# Side-chain requirements of a minibinder against UPF0311 protein H0X00_16435

The site on the bacterial UPF0311 protein H0X00_16435 poses a mixed chemical problem. Nonpolar side chains from strands and a helix lie among loops bearing acids, bases and backbone amides, and any polar group that a binder covers gives up its contact with water. The binder here is a 94-residue minibinder that meets this surface with its second and third helices. All structures are computed, and every statement about binding is a prediction from a modeled interface, not a measurement.

Target sequence: MPAELAYAFSYTGRLKEPLTIGGPYGNRTVFEVIDGKVDGLGLGGEVRSGGADWMLIGADGWARLDVRAQITLSDGAAIYAYYHGFLEINEAVQAWLARDEMTSYGDHYFRTSPRFETGHPDYQWLTHTLFVGEGHFLPNRTVEYRVFKVT

Starting binder: HDDYDEIEDLERRLRRLADDSPSPAERRLLRLLAAAAAYVKAELASSSSSSSSSKSSSSSSSSGKMNSNQRFFLAFARSIADNMLQQQQRRRRQ

Backbone model:
């Protein structure tokens, strides 16, 4: 059977004003996470502060995501999330940046390869599953992802 | 005042960098960001007007302050402009 994608859960991250690092490897810009919500995994939960995207933004109009984040579910599970990804900075992304207009998942290429770690027995399946994420933008400096597991 | 001048300077920088870029992809990105800056600039001017009576002076500078979404955009676009300026300056050091 060929591999397939099945929806697993969604989460949001509300972002702080980015911090410009710069440097010799391209435009390094850090987006710290203020908070967020997790929906569809157990009873849901929250994305904690303290994570960030150490994004590298290319002159080619593509951002390369490098994210680490922490999740606390309502049942007490703690989950570490980390991922790389690609974001096309196109007209839809510009409209969100300038006018706070939300985007749809199909308006841009925004794909991630998330990984998850946890010691909570109900969620150990996360630790040996491959995932693909899709992102889009909501008002108020918020990114939302839907996460698909590879079956 | 200062916020309007900041976004106006950024818009001007982004357009100048685009005009000087030999890369179609760079030009496209810079012009997208310049258009975003122009929109934010117009919103700041409108925001200042909405807080005053119908007797707004036409000679007054905009005094609008950026909100947190606009500051987010400014920081994002400025980081790109700074990086691309450095890249263009390195290309000219021949």
């Amino acid at each position: 059977m060929p591999a397939e994608l099945a929806y697993a859960f969604s989460y949001t991250g509300r972002l702080k004003e980015p911090l410009t690092i710069g440097g010799p490897y391209g435009n390094r810009t850090v987006f710290e996470v203020i908070d967020g919500k997790v929906d569809g995994l157990g009873l849901g939960g929250e994305v904690r502060s303290g994570g960030a995207d150490w994004m590298l933004i290319g002159a080619d109009g593509w951002a390369r995501l490098d994210v680490r984040a922490q999740i606390t579910l309502s049942d007490g599970a703690a989950i570490y999330a980390y991922y790389h990804g690609f974001l096309e900075i196109n007209e839809a992304v510009q409209a969100w940046l300038a006018r706070d207009e939300m985007t749809s998942y199909g308006d841009h290429y925004f794909r991630t390869s998330p990984r998850f770690e946890t010691g909570h027995p109900d969620y150990q399946w996360l630790t040996h599953t491959l995932f693909v994420g899709e992102g889009h933008f909501l008002p108020n400096r918020t990114v939302e992802y839907r996460v698909f597991k590879v079956t | 005042h200062d916020d309007y001048d900041e976004i106006e300077d950024l818009e001007r920088r982004l357009r100048r960098l685009a005009d000087d870029s030999p890369s179609p992809a760079e030009r496209r990105l810079l012009r997208l960001l310049a258009a975003a800056a122009a929109y934010v600039k117009a919103e700041l001017a409108s925001s200042s007007s909405s807080s005053s009576s119908s007797k707004s002076s036409s000679s007054s500078s905009s005094s609008g302050k950026m909100n947190s979404n606009q500051r987010f955009f400014l920081a994002f676009a400025r980081s790109i402009a700074d990086n691309m300026l450095q890249q263009q300056q390195r290309r000219r050091r021949q």

Each variant is built on and compared with the running best, initially the starting binder.

## Contacts along helices 2 and 3

The first variant has serine in place of Leu32, a helix 2 residue that rests against target Asn90 and Glu91. Predicted binding is sharply down against the running best. Serine only grazes target Glu91 and Gln94, and binder Ala36 and Tyr39 lose contacts with the target helix. A small polar group probably cannot replace the surface that leucine buries. Leu32 stays.

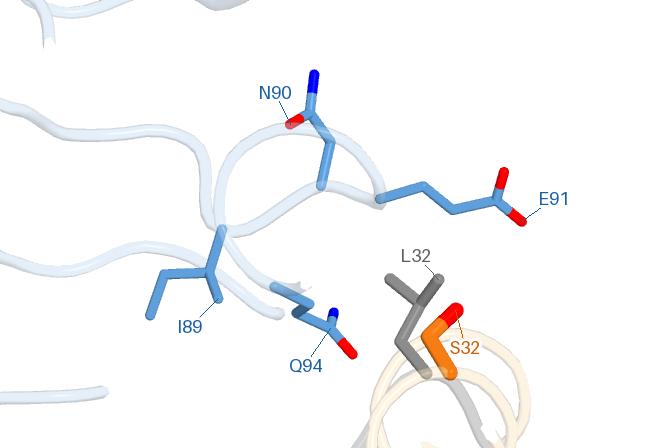
Serine in place of binder Leu32 near target Asn90, Glu91 and Gln94, with the old side chain gray, the new one orange and target residues blue. Throughout, dashed lines are the polar contacts of just the one model drawn; the text follows the consensus of the predictions, so the two can differ.

The next variant has alanine in place of Glu26, phenylalanine in place of Leu29 and glutamate in place of Ser68. On the target, the old glutamate touches Ala59, the leucine meets Gly61 and Ile89, and the serine hydrogen-bonds to Arg141. Put simply, the set is predicted to make the binder stick more tightly, and it becomes the running best. Ala26 still touches target Ala59, Phe29 additionally reaches target Asp60, and Glu68 forms a salt bridge with target Arg141. Broader packing and charge pairing are both plausible causes, but neither is isolated.

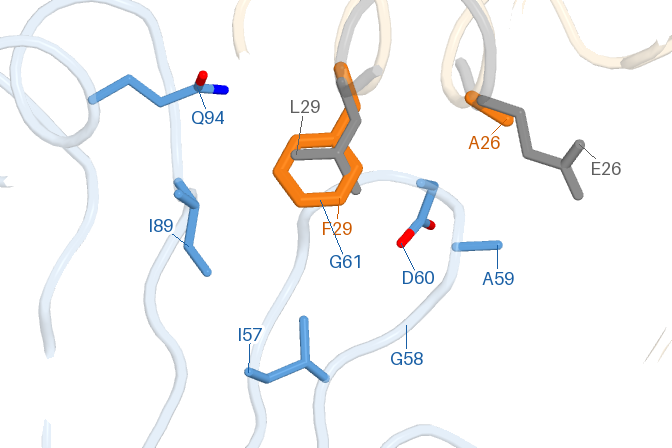
Phenylalanine in place of binder Leu29 and alanine in place of Glu26, with target Ala59, Asp60, Gly61 and Ile89.

Valine in place of Met84 alters a helix 3 residue that lies against target Ala59. The calculations indicate that this is roughly neutral toward complex formation. The shorter valine finds no lasting partner, suggesting that the methionine contact contributes little. The running best retains Met84.

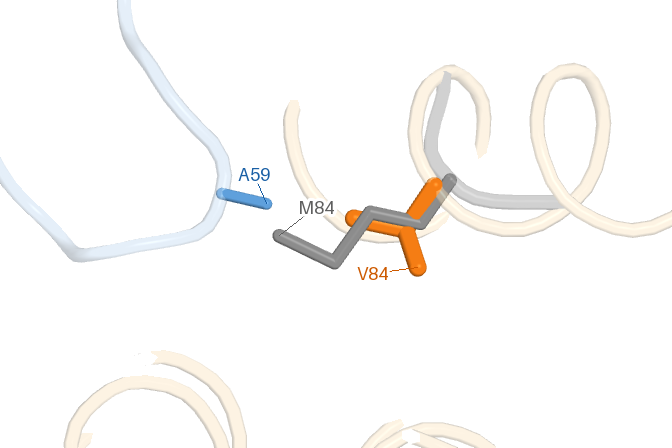
Valine in place of binder Met84, with target Ala59.

Another variant has leucine in place of Tyr39, arginine in place of Asn69 and aspartate in place of Phe72. Tyr39 touches target Arg99, and Asn69 hydrogen-bonds to target Asp100 and Arg141. Phe72 sits among target residues that include Leu15, Pro18, Phe31, Trp96 and Leu97. Computed binding is about flat, and the variant is not carried forward.

Asp72 gives up most of the ring's packing but forms a salt bridge with target Arg141, while Leu39 only brushes target Arg99. Arg69 pairs with target Asp100 and hydrogen-bonds to the backbone of target Trp96 and Leu97, although it approaches the like charge of target Arg141. The polar gains may offset the lost packing, so the result does not show that Phe72 is dispensable.

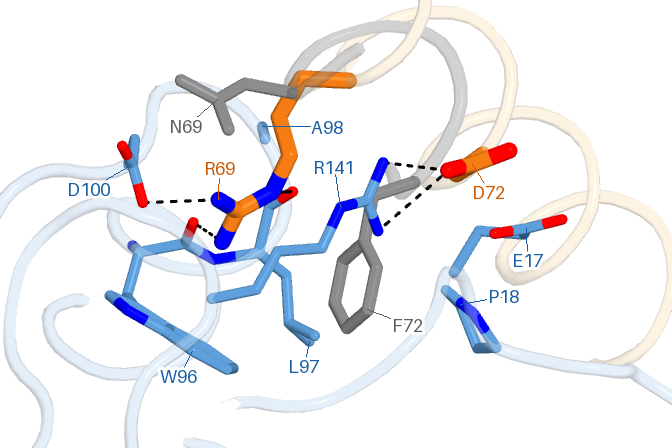
Aspartate in place of binder Phe72 and arginine in place of Asn69, with target Pro18, Trp96, Leu97, Asp100 and Arg141.

On helix 2, leucine in place of Phe29 is paired with isoleucine in place of Leu32. Phe29 covers target Asp60, Gly61 and Ile89, and Leu32 touches target Glu91. The pair is expected to make the binder stick far less tightly and is dropped. Leu29 falls short of target Asp60, and the backbone hydrogen bond between binder Leu33 and target Gln94 disappears, even though Ile32 touches target Asn90, Glu91 and Gln94. Losing the ring, or placing a β-branched side chain in the helix, could account for the decline.

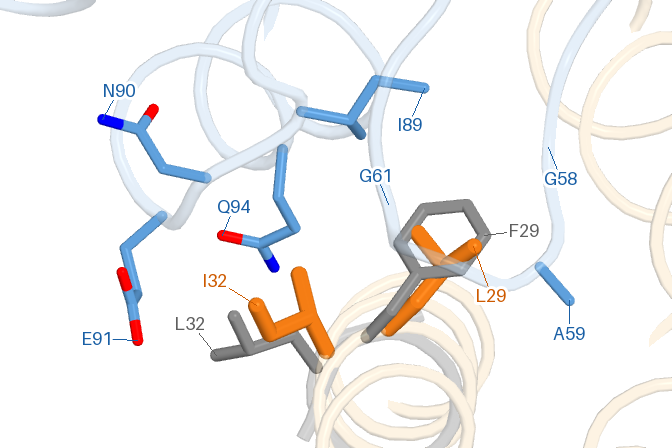
Leucine in place of binder Phe29 and isoleucine in place of Leu32, with target Gly61, Ile89, Asn90, Glu91 and Gln94.

## The target's Asn27 loop and the helix around Leu97

Glutamine in place of Asn83 lengthens a side chain that hydrogen-bonds to the backbone of target Gly23, Gly26 and Asn27. The calculations indicate that this disfavors complex formation, so Asn83 stays. Gln83 still touches target Asn27 but makes none of those bonds. The extra methylene probably moves the amide out of register with the loop without supplying new packing in return.

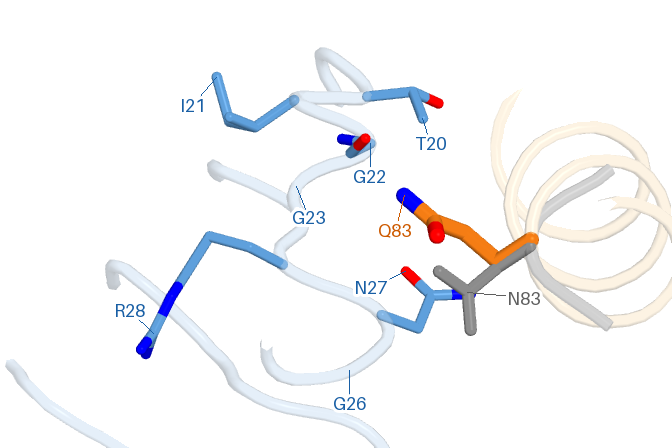
Glutamine in place of binder Asn83, with target Gly23, Gly26 and Asn27.

The following variant has histidine in place of each of Ala75, Ser79 and Asn83. Ala75 lies against target Glu17 and Pro18, Ser79 touches target Thr20 and hydrogen-bonds to target Asn27 and Thr29, and Asn83 bonds to the loop backbone. Predicted binding falls steeply, and the running best is unchanged. His75 scarcely reaches target Glu17, while His79 and His83 touch target Thr20 and Gly26, respectively, without the former hydrogen bonds. Binder Phe72 also loses target Leu15 and Lys16. Rings may be too bulky at positions 75 and 79, though the individual effects are unresolved.

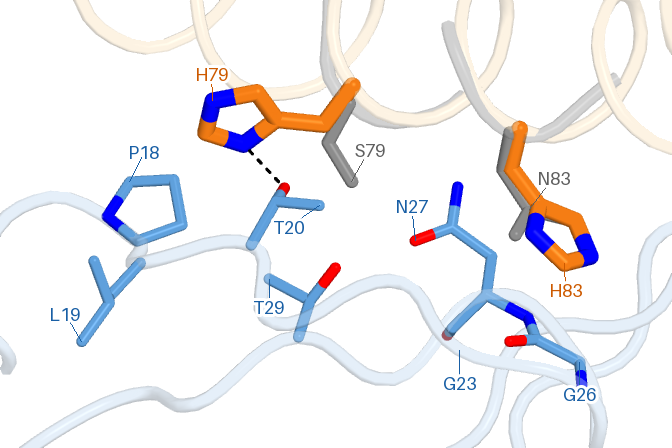
Histidine in place of binder Ser79 and Asn83, with target Thr20, Gly26, Asn27 and Thr29.

Leucine in place of Phe73 changes the side chain resting on target Leu97 and Ala98. In the model, this makes the binder stick much less tightly, and Phe73 is kept. Leucine touches the same residues, but binder Asn69 loses its hydrogen bond to target Arg141 and binder Phe72 loses target Leu15. The ring may help seat its neighbors in a way that hydrophobicity alone does not.

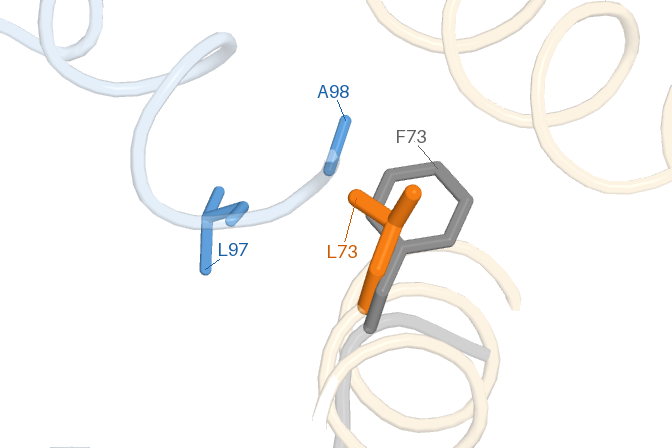
Leucine in place of binder Phe73, with target Leu97 and Ala98.

Glycine in place of Ala36 comes together with histidine in place of Asn83. Ala36 makes only marginal contact with target Gln94 and Ala98, whereas Asn83 bonds to the target loop backbone. The calculations indicate that the pair favors complex formation, and it becomes the running best. Gly36 remains marginal, and His83 lies against target Gly26 and Asn27. Binder Phe29 gains target Ile57, and the backbone hydrogen bond with target Gln94 shifts from binder Leu33 to Leu32. Ring packing may compensate for the lost amide bonds, and glycine may let helix 2 settle differently, but neither substitution can be credited alone.

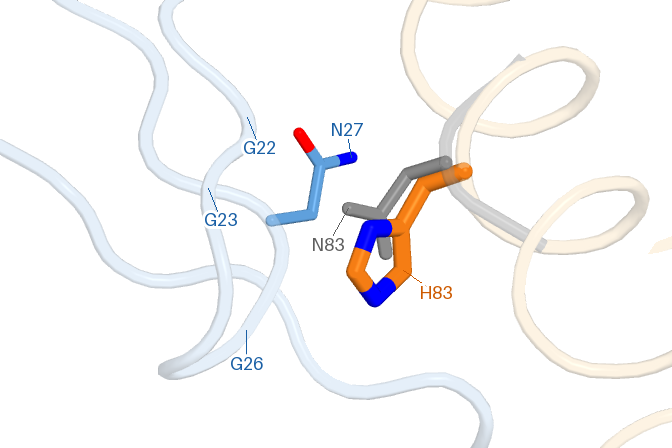
Histidine in place of binder Asn83, with target Gly22, Gly23, Gly26 and Asn27.

## The aromatic face of helix 3 and its neighbors

The next variant has tyrosine in place of Gly36, aspartate in place of Asn69 and tryptophan in place of Phe73. On the target, the glycine skims Gln94 and Ala98, the asparagine bonds to Asp100 and Arg141, and the phenylalanine covers Leu97 and Ala98. Predicted binding is far below that of the running best, which stands. The binder cannot be placed reliably, so its new contacts are unknown. Crowding by the larger rings and repulsion between binder Asp69 and target Asp100 are possibilities only.

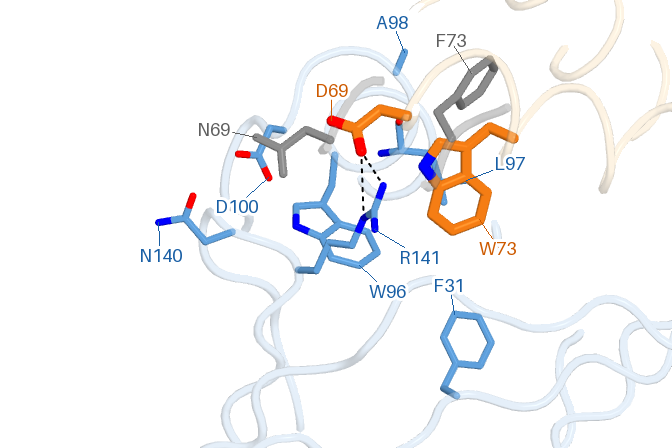
Aspartate in place of binder Asn69 and tryptophan in place of Phe73, with target Leu97, Ala98, Asp100 and Arg141.

Asparagine in place of Arg71 alters a residue in only glancing contact with target Glu17. The binder is predicted to hold the target far less tightly, so Arg71 stays. Asn71 makes a similarly faint contact, and the contacts do not explain the result. Longer-range attraction to the glutamate, or arginine's greater helix propensity, may matter.

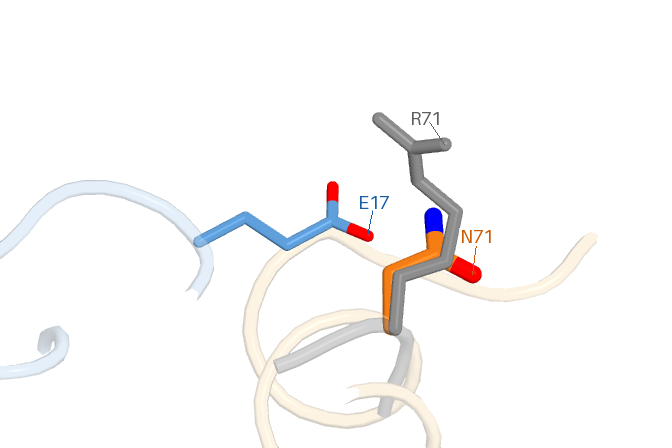
Asparagine in place of binder Arg71, with target Glu17.

A further variant has asparagine in place of Phe72, tyrosine in place of Phe76 and valine in place of Ile80. Phe72 occupies its broad, largely nonpolar patch, Phe76 meets target Phe31, Ile57, Ile89 and Leu97, and Ile80 touches target Ile57. The calculations indicate that the set strongly disfavors complex formation, and it is discarded. Asn72 retains only target Glu17 and Pro18, Tyr76 retains only target Ile57, and Val80 meets target Asn27. Binder Glu68 also moves near the like charge of target Glu17. Polar groups at positions 72 and 76 probably disrupt nonpolar packing, this time without compensating salt bridges.

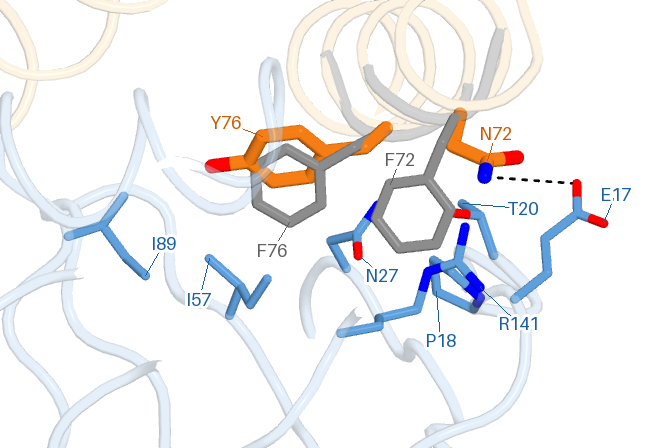
Asparagine in place of binder Phe72 and tyrosine in place of Phe76, with the old binder overlaid on the new pose near target Glu17, Pro18, Ile57 and Ile89.

## The connecting loop and the flanks of the interface

Proline in place of Ser54 changes a binder loop residue with no persistent target contact. Modeled binding is essentially flat, and Ser54 is retained. Proline likewise finds no partner, so stiffening the loop here appears to matter little.

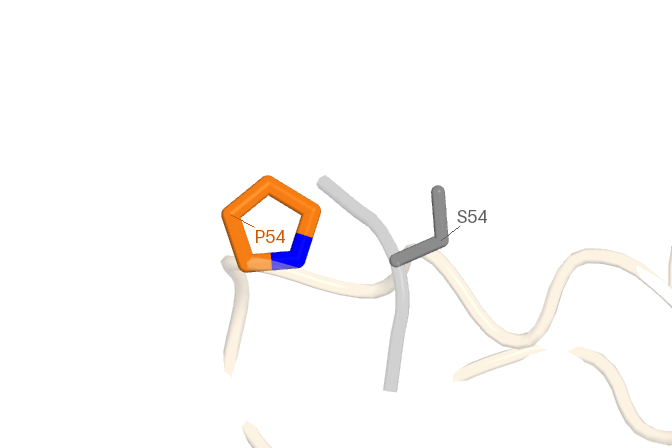
Proline in place of binder Ser54, with the old binder overlaid on the new pose and no target residue close enough to draw.

Valine in place of Ile80, which rests on target Ile57, now appears alone. Put simply, it is predicted to make the binder stick more tightly, and this variant becomes the running best. Val80 touches target Asn27 and Ile57 only lightly, while binder Ser79 gains a backbone hydrogen bond with target Asn27 and loses a hydrogen bond to target Thr20. The smaller side chain may let the helix sit more comfortably against the loop. This also suggests that the earlier loss with Val80 arose from the accompanying changes at positions 72 and 76.

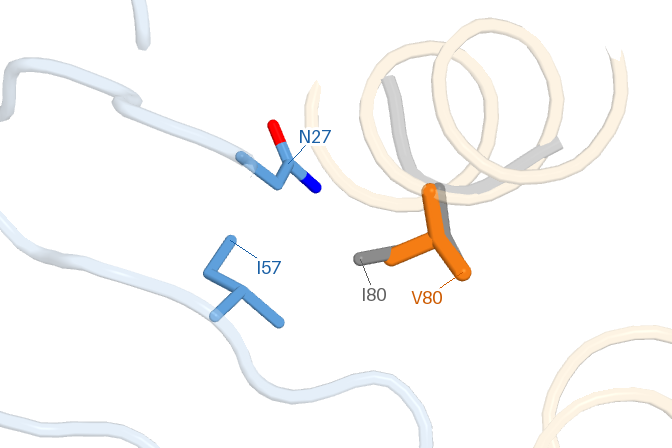
Valine in place of binder Ile80, with target Asn27 and Ile57.

Glutamate in place of Arg31 reverses a charge on helix 2, at a position with no sustained target contact. The calculations indicate a roughly neutral effect on complex formation, and Arg31 stays. Glu31 also lacks a partner and is probably too distant for its charge to count.

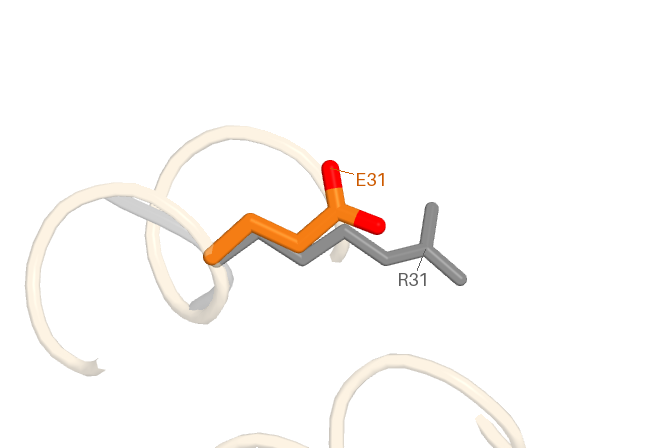
Glutamate in place of binder Arg31, with no target residue close enough to draw.

Proline in place of Ser54 returns alongside glutamate in place of both Leu85 and Gln87 on helix 3. None of the old residues engages the target consistently. Predicted binding is about level with the running best, which is kept. The new residues also stay clear of the target, and the loss of the hydrogen bond from binder Ser79 to target Thr29 carries no evident net cost.

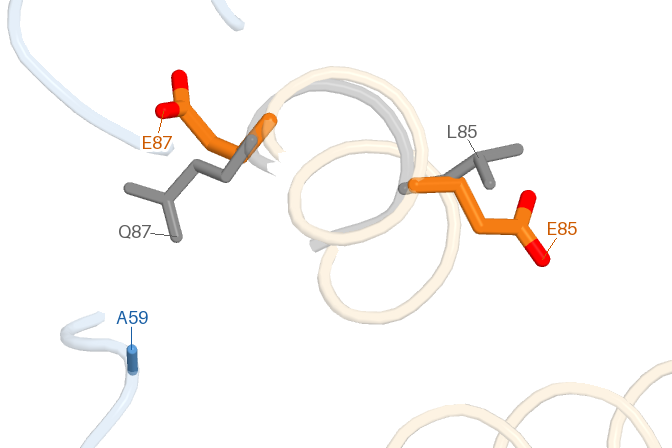
Glutamate in place of binder Leu85 and Gln87, with target Ala59.

## The assembled interface

The best design overall carries Ala26, Phe29, Gly36, Glu68, Val80 and His83. Its predicted binding is far better than that of the starting binder, and its interface is modeled with confidence.

Final binder: HDDYDEIEDLERRLRRLADDSPSPAARRFLRLLAAGAAYVKAELASSSSSSSSSKSSSSSSSSGKMNENQRFFLAFARSVADHMLQQQQRRRRQ

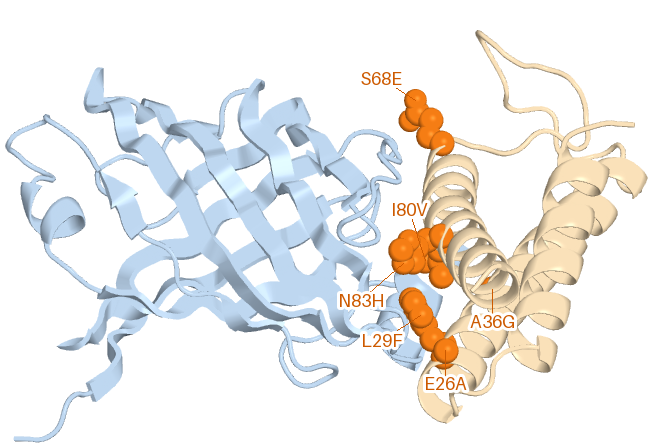
The whole final complex, with the target pale blue, the binder pale orange and side chains that differ from the start shown as orange spheres.

The predictions favor an aromatic center on binder helix 3, with Phe72, Phe73 and Phe76 covering the target surface around Phe31, Ile57 and Leu97. On helix 2, they favor Phe29 against target Asp60, Gly61 and Ile89, and Leu32 against the target helix. At the charged rim, the preferred arrangement has binder Glu68 paired with target Arg141, binder Asn69 bonded to target Asp100 and Arg141, and arginine at binder position 71. Compact side chains accompany the best results at binder positions 36, 75, 79 and 80, with histidine at 83 favored in combination with Gly36.

The predictions argue against serine at binder position 32, asparagine at 71, leucine at 73 and glutamine at 83. Combined variants also caution, less specifically, against bulky rings at 36, 75 and 79 and against uncompensated polar groups at 72 and 76. Binder positions 31, 54, 84, 85 and 87 tolerate the substitutions examined and are not predicted to gain from them.